# Shaping a minibinder against OmpR

The starting design is a helical, 94-residue minibinder that lays its first helix across the response regulatory domain of Escherichia coli OmpR, a DNA-binding transcriptional regulator.

Target: KILVVDDDMRLRALLERYLTEQGFQVRSVANAEQMDRLLTRESFHLMVLDLMLPGEDGLSICRRLRSQSNPMPIIMVTAKGEEVDRIVGLEIGADDYIPKPFNPRELLARIRAVL

Starting design: PSEEEIVEAAKRELRGIIAEFKLYVYLALPESELEEPYRIADEMYEIVKRAEDSEDIEEAKREIIELLERYASSLGEDRENVKEMIRDLIERLQ

The two are predicted to dock like this:
């Protein structure tokens, strides 16, 4: 069961469809507040987390979840060319990182490797 | 598995390829260039929807390949990344 956190509604719909066709159960939310509400009611095997979110950004979310000892695997997705944020993300506990634009098969492979 | 289960599994595989194409072009192309590939994706989904048996699945693959090839041929040299992705999809359909 995969949770996608990304403020781009079209991308969320495309990711949901793609990953569902690959056999995953997928839920998606637009921001940290929606994510927090969902996590109080459901658990997930992996989160795909956009770095550049309105409000609380992806690095803050990842740091916060790890500070709460939440071990859920996190793959971070970020805008093209933000290599500094990749290093920071991995240091604070993200399991993997993939830049946008990404090849959907690369994302799928990274999901399968973490699970 | 029944013939119906085999056909449905094949259709799911084809829908996965179409979803992959649509996701990639969304990520790789500016908004102004998405109309054509989205129209092609819609057509491909309809082709898969109409398939009812194994012969239809093979015909659907041929039609999808033709649509992808036609789209790729319309792209200029500045879209080699999209052409490469399309070639990979076609190879996997064969």
């Amino acid at each position: 069961k995969i949770l996608v956190v990304d403020d781009d509604m079209r991308l969320r719909a495309l990711l949901e469809r793609y990953l569902t066709e690959q056999g995953f159960q997928v839920r998606s939310v637009a921001n940290a507040e929606q994510m927090d509400r969902l996590l109080t009611r459901e658990s997930f095997h992996l989160m795909v987390l956009d770095l550049m979110l309105p409000g609380e950004d992806g690095l803050s979310i990842c740091r916060r979840l790890r500070s709460q000892s939440n071990p859920m695997p996190i793959i971070m997705v970020t805008a093209k060319g933000e290599e500094v944020d990749r290093i920071v993300g991995l240091e604070i506990g993200a399991d993997d990182y993939i830049p946008k634009p990404f090849n959907p098969r690369e994302l799928l492979a990274r999901i399968r490797a973490v699970l | 598995p029944s013939e119906e289960e085999i056909v449905e599994a094949a259709k799911r595989e084809l829908r996965g390829i179409i979803a992959e194409f649509k996701l990639y072009v969304y990520l790789a192309l500016p908004e102004s260039e998405l109309e054509e590939p989205y129209r092609i994706a819609d057509e491909m989904y309809e082709i898969v929807k109409r398939a009812e048996d194994s012969e239809d699945i093979e015909e659907a693959k041929r039609e999808i390949i033709e649509l992808l090839e036609r789209y790729a041929s319309s792209l200029g040299e500045d879209r080699e990344n999209v052409k490469e992705m399309i070639r990979d999809l076609i190879e996997r359909l064969q």

Binder L23, Y26 and L27 cover a largely hydrophobic patch that includes target L11, L14, L15, P101 and P104. Around it, binder R15, E31 and D88 form salt bridges with target E21, R10 and R105, respectively. All structures and outcomes here are computed predictions, not measurements.

## 1. Y26H, L27S, Y45R, R92Q

Problem: Binder Y26 and Y45 hydrogen-bond to target D8 and R17, respectively. Binder L27 touches target L11, P101 and F102, while binder R92 sits beside the like-charged target R105. What follows from replacing all four?

Solution: The mutant ranks far worse than the start, with no reliable placement on the target. Lost hydrophobic coverage is plausible, but no single substitution can be blamed.

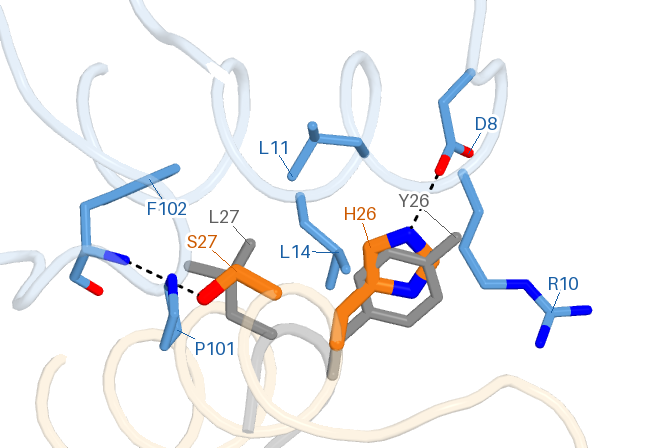
Y26H and L27S near target D8, L11 and F102, with old side chains gray, new ones orange and target residues blue. These views use one predicted model apiece and draw its polar contacts as dashes; the discussion ignores those that don't recur across predictions.

## 2. R12F, L27G

Problem: Binder R12 grazes target E21, and binder L27 rests against target L11, P101 and F102. How do phenylalanine and glycine compare?

Solution: Predicted affinity is far lower. Binder F12 meets target E21, but binder G27 only brushes target P101, and binder E31 loses its salt bridge. Glycine probably leaves a gap and loosens the helix.

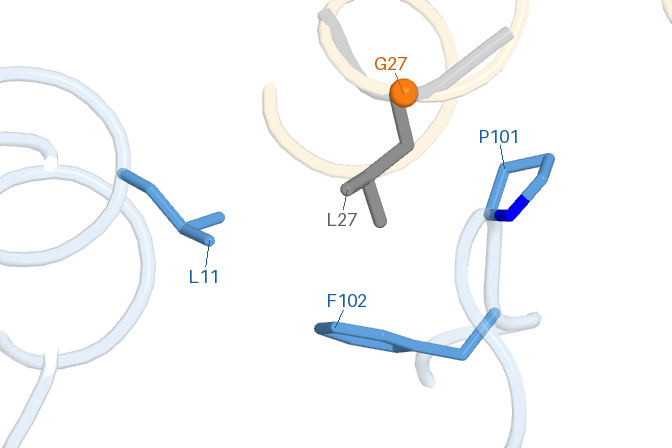
L27G beside target L11, P101 and F102.

## 3. A19S, K22D

Problem: Binder A19 touches target R17 and Y18, and binder K22 lies against target L14. What do an added hydroxyl and a reversed charge do?

Solution: This mutant ranks better and becomes the best design so far. Both positions keep their contacts, and binder Y38 now reaches target R10. Aspartate may suit the nearby target R10 and R17 better than lysine does, though it is not tested alone.

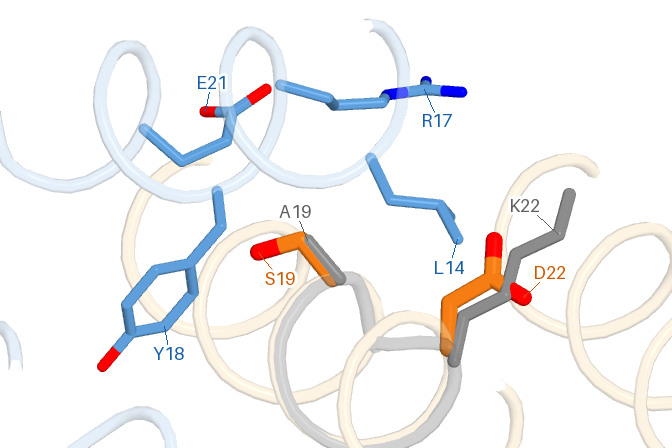
A19S and K22D with target L14, R17, Y18 and E21.

## 4. Y45F, D78E

Problem: Binder Y45 hydrogen-bonds to target R17, while binder D78, in a loop, makes no lasting target contact. Do these conservative substitutions matter?

Solution: The pair ranks worse and is dropped. Binder F45 still touches target R17 but lacks the hydrogen-bonding hydroxyl. Either that loss or the loop change could be responsible.

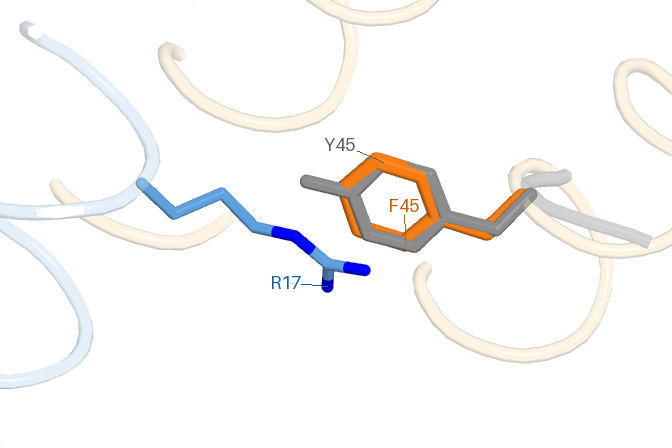
Y45F beside target R17.

## 5. S19A, Y45F

Problem: Binder S19 touches target R17 and Y18. What if it returns to alanine while binder Y45 gives up its hydrogen bond to target R17?

Solution: Predicted affinity is about level, so the best design so far stands. Both new side chains keep the same neighbors. The tyrosine hydroxyl may matter little, or helix-favoring alanine may offset its loss.

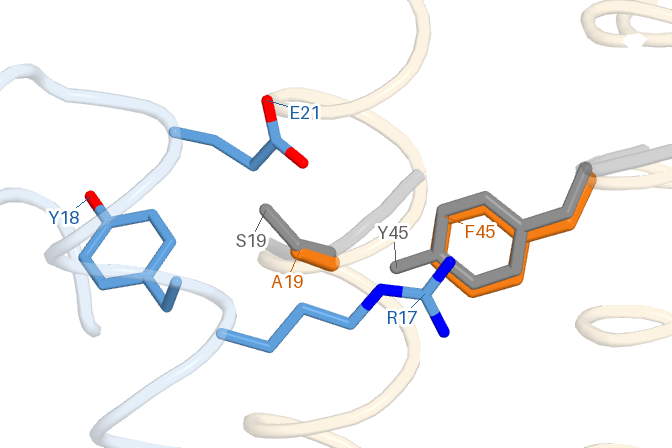
S19A and Y45F with target R17, Y18 and E21.

## 6. R12Q, L27Q, Y38F, Y45F

Problem: Binder R12 skims target E21, and binder L27 covers target L11, P101 and F102. Binder Y38 and Y45 meet target R10 and R17, respectively. How do two glutamines and two phenylalanines fare?

Solution: They rank worse, and none is kept. Binder Q12 and Q27 hydrogen-bond to the backbones of target E21 and F102, respectively, and both rings keep their arginine partners. However, binder Q27 misses target L11 and binder S19 leaves target R17, losses that may outweigh the gains.

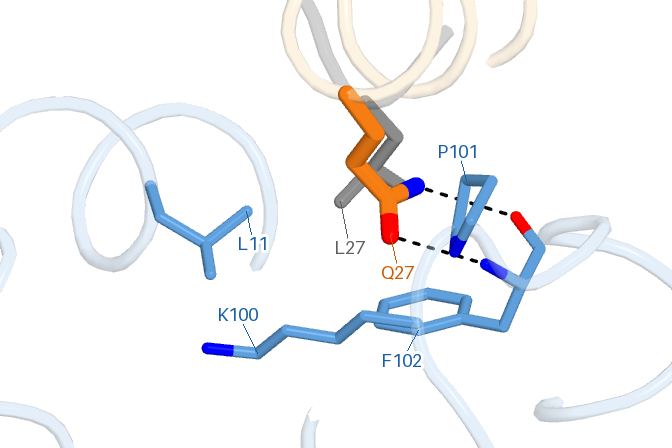
L27Q among target L11, K100, P101 and F102.

## 7. R15K, Y24L

Problem: Binder R15 forms a salt bridge with target E21, and binder Y24 touches target N103 and P104. What happens with lysine and leucine?

Solution: Predicted affinity is much lower. Binder K15 touches target E21 without the bridge, and binder L24 reaches only target P104. Binder D88 loses its salt bridge, although binder E20 and D22 gain their own. The shorter side chains may shift how the helix sits.

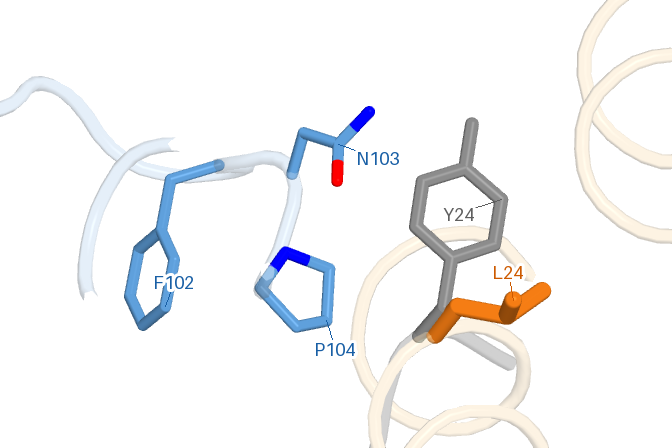
Y24L beside target F102, N103 and P104.

## 8. S19A, L27Q, Y45F, R79Y

Problem: Binder S19 and Y45 both touch target R17, binder L27 meets target L11, P101 and F102, and binder R79 has no regular target partner. Where does this combination rank?

Solution: It roughly ties with the best design so far and is not adopted. Binder Q27 again bonds to the backbone of target F102, a residue that binder L23 and Y24 now also touch. These gains may balance the lost leucine contact with target L11.

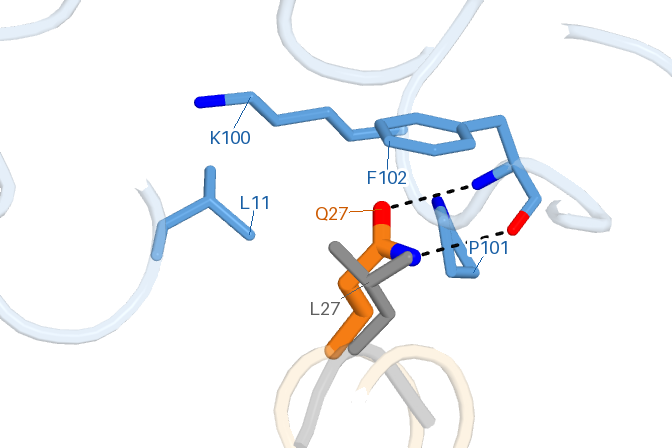
L27Q with target L11, P101 and F102.

## 9. S19A, Y38F, Y45F, S54L

Problem: Binder S19 and Y45 adjoin target R17, binder Y38 adjoins target R10, and binder S54 lies outside the interface. What does removing all four hydroxyls do?

Solution: The ranking is essentially unchanged, and nothing carries forward. The three interface positions keep their neighbors, suggesting that their carbon portions do most of the work.

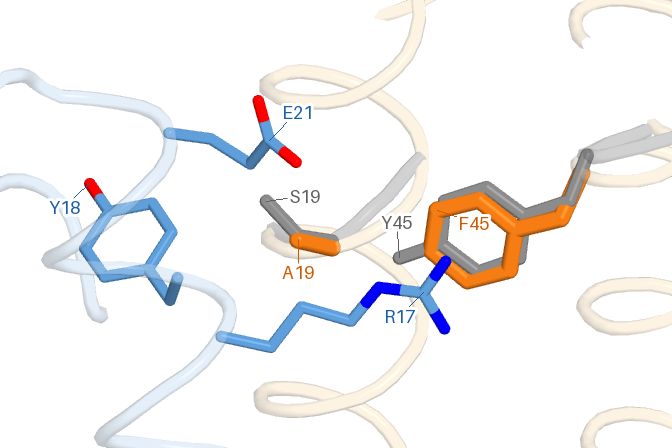
S19A and Y45F near target R17, Y18 and E21.

## 10. R15Y, S19W, D22W, L23M

Problem: Binder R15 pairs with target E21, binder S19 faces target R17 and Y18, and binder D22 touches target L14. Binder L23 nestles among target L14, L15, Y18 and P104. How do three aromatics and a methionine compare?

Solution: The mutant ranks far worse, and no dependable binding arrangement emerges. Crowding along the helix face is a possible cause, as is the loss of charged side chains.

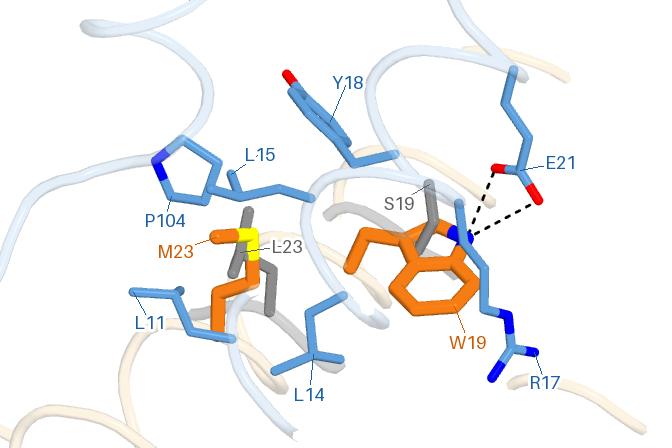
L23M and S19W with target L14, L15, R17, Y18 and P104.

## 11. R12Q, S19A, L27Q, L67K

Problem: Binder R12 brushes target E21, binder S19 touches target R17 and Y18, and binder L27 covers target L11, P101 and F102. Binder L67 has no consistent target contact. What is the joint effect of replacing them?

Solution: Predicted affinity is higher, and all four substitutions carry forward. Binder Q12 and Q27 hydrogen-bond to the backbones of target E21 and F102, respectively. This time binder Q27 keeps target L11, and binder A19 keeps target R17. Binder L23 also reaches target F102. Adding hydrogen bonds while preserving packing may explain the contrast with mutant 6, though no substitution is isolated.

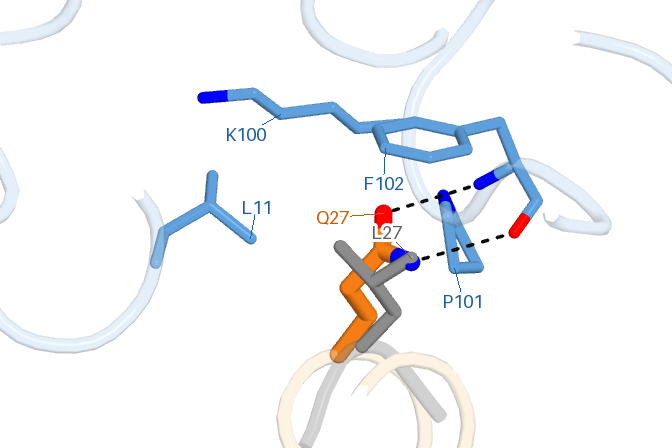
L27Q beside target L11, K100, P101 and F102.

## 12. A28V, Y38F, E63R, M85F

Problem: Binder A28 grazes target P101, and binder Y38 leans on target R10. Binder E63 and M85 lack lasting target contacts. How does this set fare?

Solution: It ranks better and becomes the best design so far. Binder V28 settles against target P101, binder F38 stays on target R10, and binder F85 skims target N103 and P104. Binder D22 loses a salt bridge to target R10. Extra nonpolar contact may account for the gain, but the credit cannot be divided.

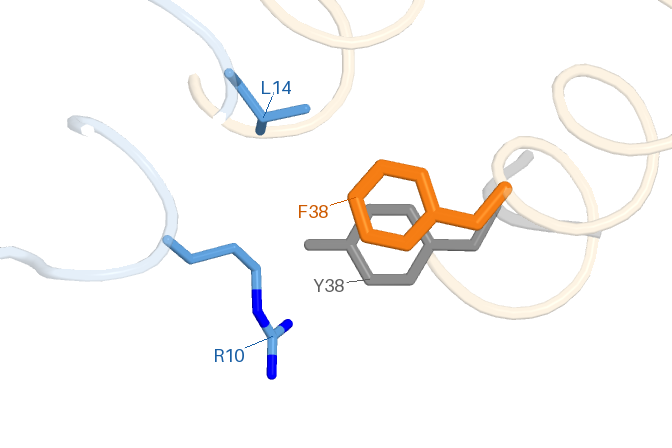
Y38F beside target R10 and L14.

## 13. E20D, Q27Y

Problem: Binder E20 touches target Y18, P104 and R105, while binder Q27 meets target P101 and bonds to the backbone of target F102. What if the first shrinks and the second grows?

Solution: Predicted affinity falls sharply, and the binder's placement becomes uncertain. Aspartate may be too short, or tyrosine too bulky for the target loop.

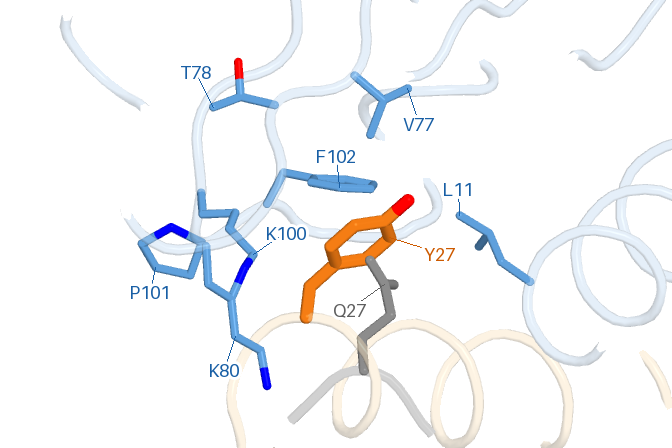
Q27Y with target L11, K80, K100, P101 and F102.

## 14. A19F, Y26W, L34E, Y45K

Problem: Binder A19 and Y45 touch target R17, and binder L34 brushes target R10. Binder Y26 hydrogen-bonds to target D8 and lies across target R10, L11 and L14. What do larger rings and new charges bring?

Solution: The mutant ranks far worse, with no trustworthy placement from which to read contacts. The rings may crowd the interface, and binder K45 may repel target R17.

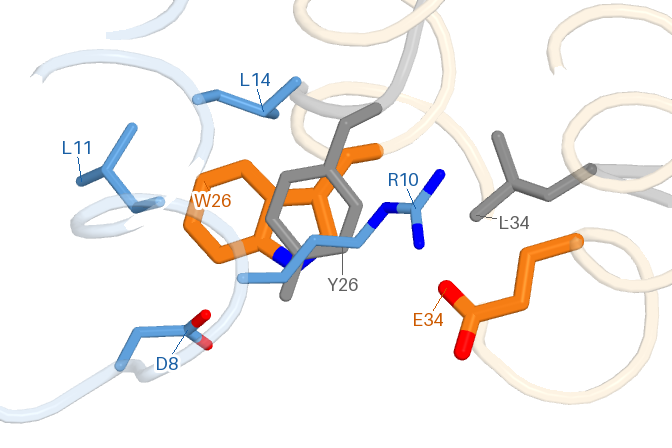
Y26W and L34E near target D8, R10, L11 and L14.

## What this target wants

The overall best is mutant 12, which ranks far better than the start and has a confidently predicted interface. It carries R12Q, K22D, L27Q, A28V, Y38F, E63R, L67K and M85F.

Final design: PSEEEIVEAAKQELRGIIAEFDLYVYQVLPESELEEPFRIADEMYEIVKRAEDSEDIEEAKRRIIEKLERYASSLGEDRENVKEFIRDLIERLQ

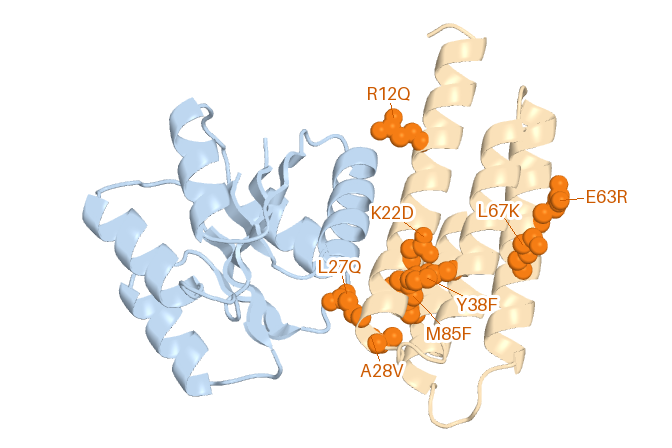
The final complex, with the target pale blue, the binder pale orange and side chains that differ from the start as orange spheres.

The predictions favor a helix with binder L23 on the hydrophobic patch, binder Y26 reaching target D8, and binder E20 and Y24 against target P104. They favor a small residue at binder position 19 and, tentatively, aspartate at 22. Beside target P101 and F102, binder position 27 accepts leucine or, depending on accompanying substitutions, glutamine, with valine at 28.

At the rim, the favored design pairs binder Q12 and R15 with target E21, binder E31 with target R10, and binder D88 with target R105. Aromatic rings at binder positions 38 and 45 rest against target arginines.

The predictions disfavor combinations that put glycine, serine or tyrosine at binder position 27, place bulky rings at 19, or replace binder R15 or Y26. Because every mutant combines substitutions, these preferences for individual positions remain inferences.